A nanobody against a Sphingobacterium lipocalin-like protein

The target is a lipocalin-like protein from Sphingobacterium, or possibly one domain of it. Its site spans several strands and their neighboring loops, where charged side chains lie among leucines and accessible backbone.

Target sequence: MRPILLIIFILFIGRSGAQTLEIPDRIKSAFTGTWAYETRFQTNTVVIWFEPGNEYANFKDIGSGEAPPRTFRAQLKGKVLFIPAKLGLNDELEMEVIKGKLNLRAKSIIWDETGNMVKTGTVETRIFKRTTKKK

Starting nanobody: EVQLLESGGGLVQPGGSLRLSCAASGFFIRLSTMYWVRQAPGKGPEWVSTIIVVDDTTYYADSVKGRFTISRDNSKNTLYLQMNSLRAEDTAVYYCAKYGPLIGFPGDSYRGQGTLVTVSS

Computed backbone of the complex, before any changes:
Amino acid sequence: MRPILLIIFILFIGRSGAQTLEIPDRIKSAFTGTWAYETRFQTNTVVIWFEPGNEYANFKDIGSGEAPPRTFRAQLKGKVLFIPAKLGLNDELEMEVIKGKLNLRAKSIIWDETGNMVKTGTVETRIFKRTTKKK
Amino acid sequence: EVQLLESGGGLVQPGGSLRLSCAASGFFIRLSTMYWVRQAPGKGPEWVSTIIVVDDTTYYADSVKGRFTISRDNSKNTLYLQMNSLRAEDTAVYYCAKYGPLIGFPGDSYRGQGTLVTVSS
Repeated sequence: MRPILLIIFILFIGRSGAQTLEIPDRIKSAFTGTWAYETRFQTNTVVIWFEPGNEYANFKDIGSGEAPPRTFRAQLKGKVLFIPAKLGLNDELEMEVIKGKLNLRAKSIIWDETGNMVKTGTVETRIFKRTTKKK
Repeated sequence: EVQLLESGGGLVQPGGSLRLSCAASGFFIRLSTMYWVRQAPGKGPEWVSTIIVVDDTTYYADSVKGRFTISRDNSKNTLYLQMNSLRAEDTAVYYCAKYGPLIGFPGDSYRGQGTLVTVSS
């Protein structure tokens, strides 16, 4: 059994006015599943699911399978799932399902010596297709 | 411009030891989660070890646990892999790598050109 590197990041979303505590069923249906991005060299896999009562999505980055997967908590902002950048762990990620395909946008962050964000770098977009393959 | 340069590979007899180095530029190792991957001739890549940025928690593949140690020297911006009790099956090209937003994400995968370790009697 391989050790699993679990990275859990929870955002507290600020509020103004009325607040919904549950993610709508249509959002859950749109995002839930196993998604693959294929190139001629490798297949990268991510898994998205929701647990009852939670205000966040679970996002599991399997990559190409050669290193331990990483799991994140993604917050819903409108129709976008968001994972903020965390120093040394991950860049900023946004996910949106458009016409049944998962559009994943990754934004690089440049950090200074004290761990402060000093610059945003390039944005890279990958479009993942839903797959029936598990794991 | 992230750059990683592995060194310290060579030919060693079974039971021997080697220390691999990975010099980094363009980013601070102390602020990064880093890992080692190896690729034996004719085989796919195999994860070896990870060191976590926040608390230096380390993880190892079962095949190397107890024999290999990942560490870093932040003053030299250098990652290390101490390899003891080497076996023939440890023969591979060893790469150090910096974690990006997703494992295997094109354009954000940073690793060096590798250093060859050959374990042979």

Numbering runs sequentially along each chain, not by an antibody scheme. At the outset, the binder's CDR1 meets the target loops around G88 and E113, while CDR3 lies across strands bearing target D61, L104 and R126. Every structure and every effect on binding described here comes from computation, not experiment.

1. As a variant of the starting nanobody, V54→I is a stronger predicted binder. In CDR2, valine has no lasting contact, whereas the longer isoleucine just reaches target L87 and G88. Elsewhere, binder K98 gains a salt bridge to target D91 and binder P45 settles against target Q42, although binder E46 approaches the like-charged target E66. The benefit may therefore be partly indirect. This variant becomes the working design.

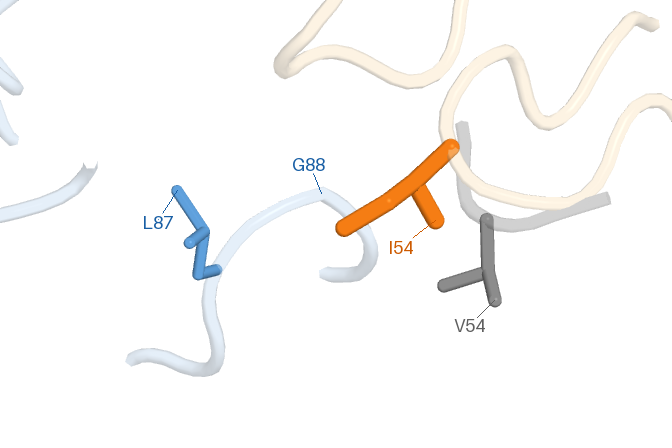
V54→I beside target L87 and G88, with the old binder laid onto the new pose, the old side chain gray, the new one orange and target residues blue. Here and below, any dashes link polar atoms that lie close in one sampled model; the text counts only contacts that most of the models share.

2. For Y110→K, the computed effect on binding is neutral. This CDR3 tyrosine rests on target S108 and hydrogen-bonds to its side chain and backbone. Lysine keeps a hydrogen bond to S108 and pairs with target D91, apparently an even trade of packing for charge attraction. Y110 stays.

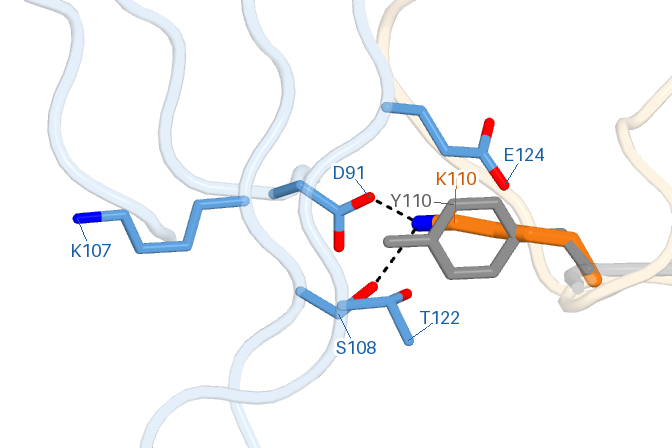
Y110→K with target D91, S108, T122 and E124.

3. Carrying Y59→I and I103→H, the nanobody is predicted to bind worse than the working design. In CDR2, isoleucine only grazes target P68, where the tyrosine ring packed. In CDR3, histidine adds a hydrogen bond to target D61 but leaves G63. The binder's K98 salt bridge and P45 contact also disappear. The added bond seems insufficient compensation, and neither substitution is kept.

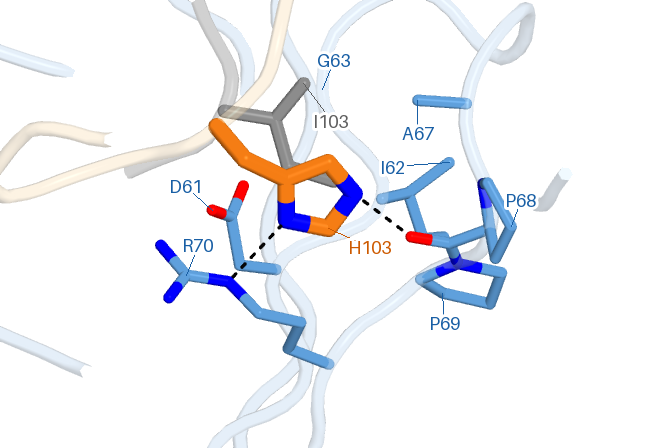
I103→H with target D61, G63 and A67.

4. Should the binder carry Y99→G, I103→Q and S109→D, all in CDR3, its affinity is expected to fall. Glycine gives up the tyrosine's hydrogen bond and packing with target R70. Glutamine sits loosely here, without the backbone hydrogen bond to target D61, while aspartate gains a hydrogen bond to target T122. Binder L31 also loses its backbone bond to target G88. No single substitution can be blamed, and the working design is unchanged.

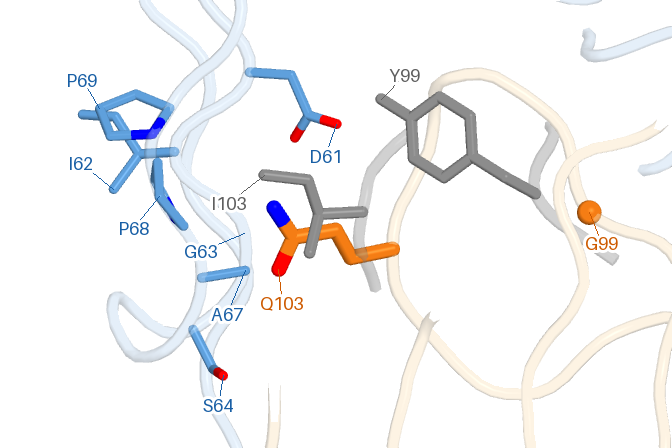
I103→Q and Y99→G with target D61, G63, A67 and P68.

5. L102→T with F105→G: a worse binder in the model. Threonine forfeits the leucine's packing against target L104 and F128, and glycine removes a light touch on target R126. The pose shifts, bringing new contacts with target L89 and L93 but breaking the binder's K98 salt bridge. Loss of nonpolar surface from CDR3 is a plausible cause. Both are set aside.

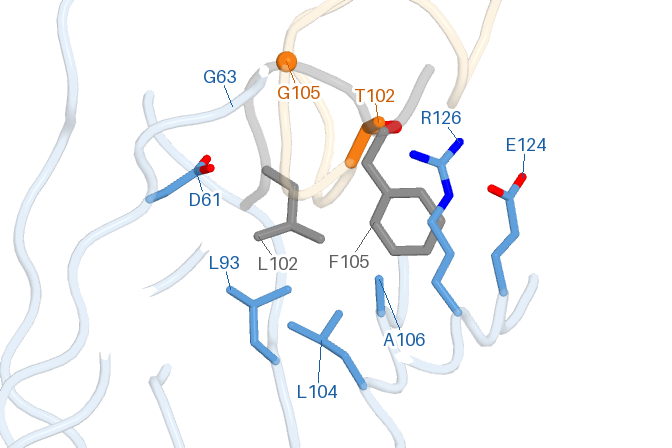
L102→T and F105→G with target D61, L93, L104 and R126.

6. The variant with F28→I, F105→A and G107→N is a weaker predicted binder than the working design. In CDR1, phenylalanine covers target D112 and E113, but isoleucine covers only E113. In CDR3, alanine and asparagine make only glancing contacts around target R126, and binder L102 comes away from target L104. Thinner packing in either loop could account for the result. None is retained.

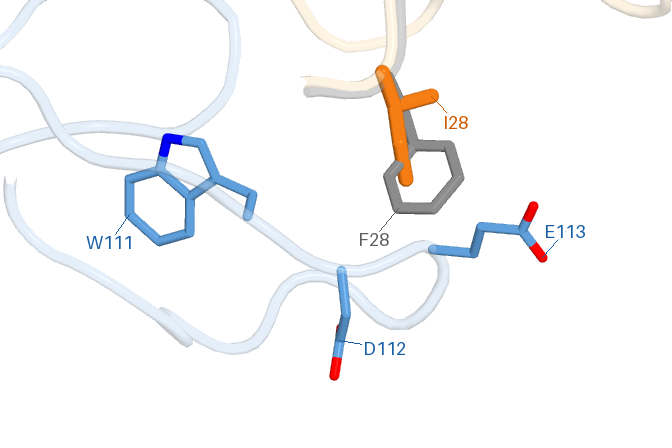
F28→I with target W111, D112 and E113.

7. For K98→H with S109→T, the modelled effect on binding is unfavorable. Histidine, shorter than lysine and mostly uncharged, does not sustain the salt bridge to target D91, and threonine loses a faint contact with target T122. The pose shifts, and binder Y99 stops packing against target R70. The lost ion pair is the likelier cause, though it is not isolated. Both CDR3 substitutions are dropped.

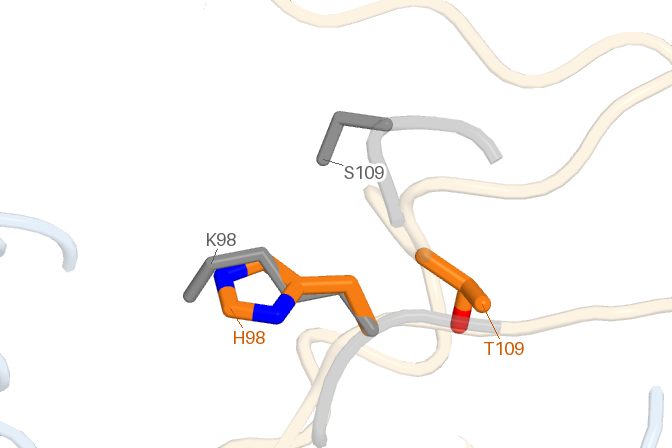
S109→T and K98→H, with the old binder laid onto the new pose and no target residue near enough to draw.

8. Carrying D55→E, P101→G and I103→Q, the nanobody is predicted to bind better than the working design. In CDR2, glutamate just reaches target L89. Glycine surrenders the proline's packing on target D91, L93 and A106. Binder Q103, however, now hydrogen-bonds through its backbone to target D61 and R126, and through its side chain to the backbone of target D61 and P68. Glutamine made no such network in step 4, so removing the rigid proline may let the loop seat it. All three enter the working design.

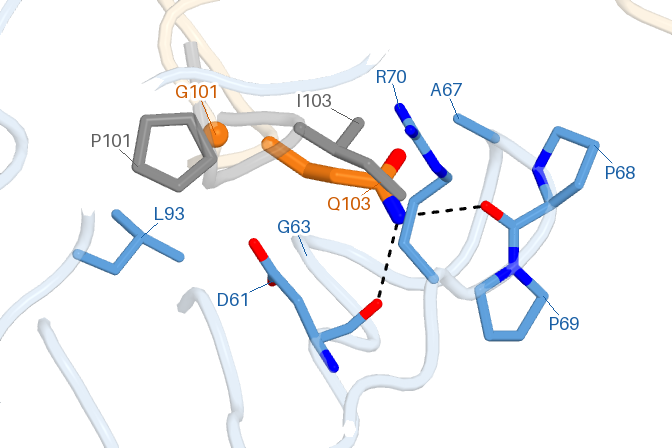
I103→Q and P101→G with target D61, P68, R70 and L93.

9. Should the binder now carry Y99→G and S109→D, its affinity is expected to rise. The tyrosine's packing against target R70 and N90 goes, but the backbones of binder G100 and G101 gain hydrogen bonds to target D91. Aspartate hydrogen-bonds to target T122, and binder K98 to target S108. This design differs from the unsuccessful one of step 4 only by E55 and G101, suggesting that the pair depends on its surroundings, perhaps on a glycine run flexible enough to lie close against the target. Both are carried forward.

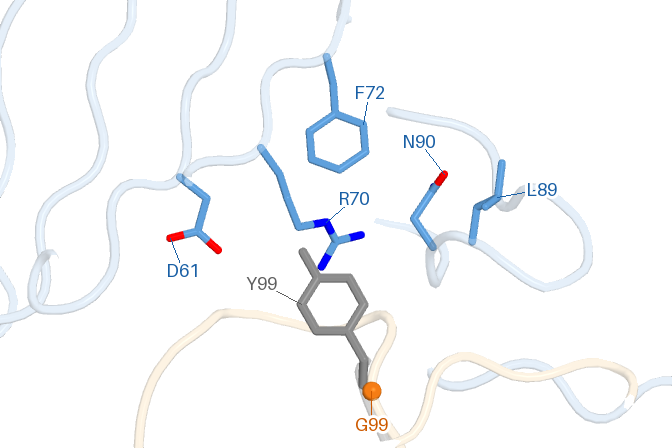
Y99→G with target R70, L89 and N90.

10. D108→E: no change in predicted binding. Neither acid makes a persistent target contact from this CDR3 position, so the extra methylene presumably has little to affect. The working design keeps D108.

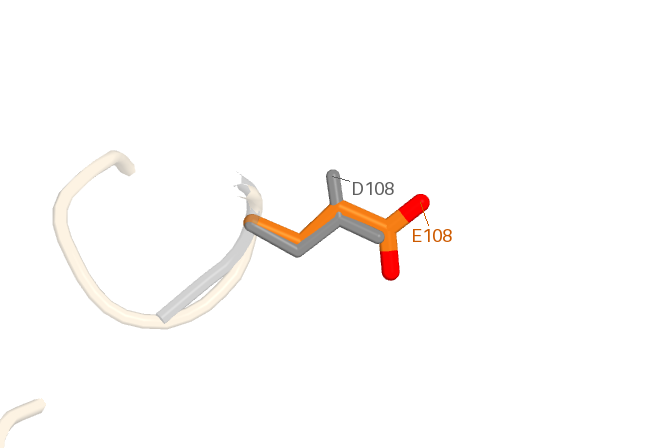
D108→E, with no target residue near enough to draw.

11. The variant with R30→K and L102→K is a far weaker predicted binder than the working design. In CDR1, lysine touches target E113 but lacks the arginine's hydrogen bond to its backbone. In CDR3, lysine abandons the leucine's packing against target L104 and R126, and binder K98 loses its bonds to target D91 and S108. A positive charge probably suits neither a nonpolar neighbor nor an arginine, although the two substitutions are not separated. Both are rejected.

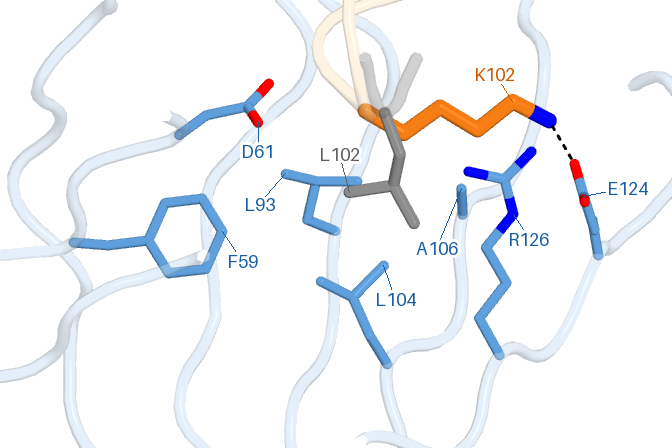
L102→K with target F59, L93, L104 and R126.

12. For E55→R with Q103→W, the computed effect on binding is strongly unfavorable. Arginine lies against target L89. Tryptophan spreads over target A67 through R70 and retains hydrogen bonds to D61 and P68, but those to target R126 and the D61 backbone vanish. Binder K98 again loses its partners. The bulky ring may displace the loop, with added packing a poor exchange for polar fit. Neither is kept.

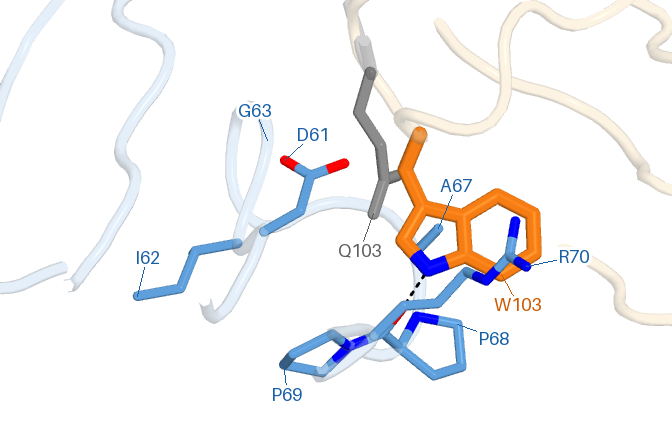
Q103→W with target D61 and A67 through R70.

13. Carrying G100→K, the nanobody is predicted to bind worse than the working design. Lysine rests against target D91 and S108, but the glycine's backbone hydrogen bonds to target R70 and D91 are lost, as is the bond from binder G101 to D91. Even beside an acid, a positive side chain appears to cost more than it returns if it obstructs the backbone. G100 stays.

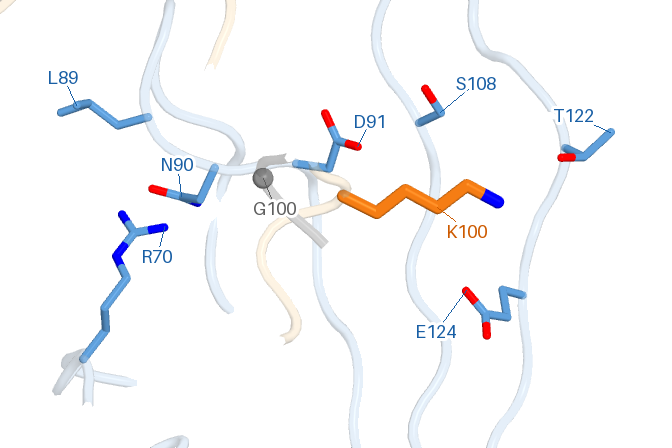
G100→K with target R70, D91 and S108.

14. Should the binder carry Y59→L, G100→E and G101→Y, its affinity is expected to fall sharply. Leucine only brushes target P68. Glutamate forms a salt bridge with target R70, and tyrosine skims target Q42, S64 and E66, but the backbone bonds of both glycines are gone. Binder K98, L102 and Q103 also lose interactions, which suggests a broad disturbance of CDR3. All three are discarded.

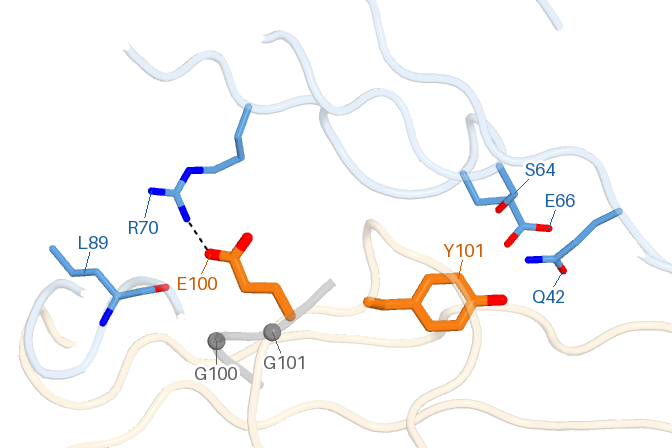
G100→E and G101→Y with target Q42, E66 and R70, the old binder laid onto the new pose.

15. S32→F: a worse binder in the model. This CDR1 serine lightly touches target G88, whereas phenylalanine packs against target W111, as binder L31 now does too. These added contacts do not explain the decline. S32 stays.

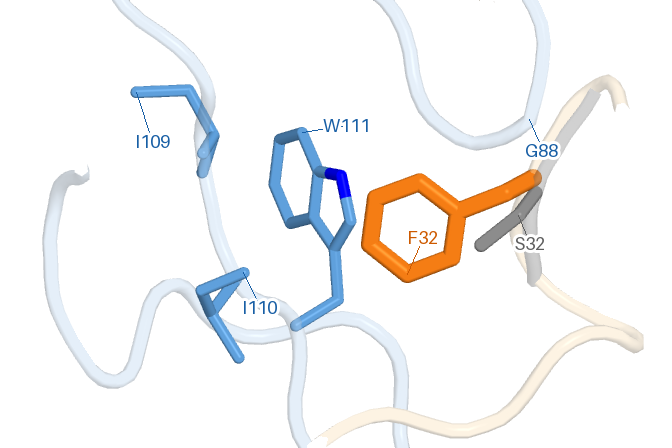
S32→F with target G88 and W111.

The best design is that of step 9, which combines V54→I, D55→E, Y99→G, P101→G, I103→Q and S109→D. It is predicted to bind far better than the start, through a confidently modelled interface.

Final nanobody: EVQLLESGGGLVQPGGSLRLSCAASGFFIRLSTMYWVRQAPGKGPEWVSTIIVIEDTTYYADSVKGRFTISRDNSKNTLYLQMNSLRAEDTAVYYCAKGGGLQGFPGDDYRGQGTLVTVSS

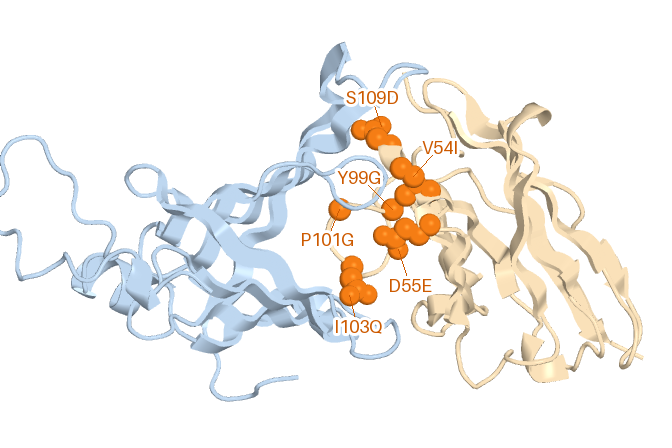
The whole final complex, with the target pale blue, the binder pale orange and side chains that differ from the start as orange spheres.

The predictions favor a CDR3 that brings its backbone close to this target. Glycines at binder positions 99 to 101 appear to allow hydrogen bonding to target R70 and D91, and in that setting glutamine at 103 links target D61, P68 and R126. Around them, the favored binder has lysine at 98 for target D91, a nonpolar leucine at 102 for target L104, aspartate at 109 for target T122, and tyrosine or lysine at 110 for target S108.

At the edges, the models favor binder F28 and R30 against target E113, L31, T33 and I54 along the loop bearing target G88, and aromatic W47 and Y59 over target P68. They disfavor long side chains at binder position 100 and phenylalanine at 32, along with combinations that replace K98, make 102 polar or put large rings at 101 or 103. In these predictions, an added side-chain contact seldom repays the loss of the loop's backbone hydrogen bonds.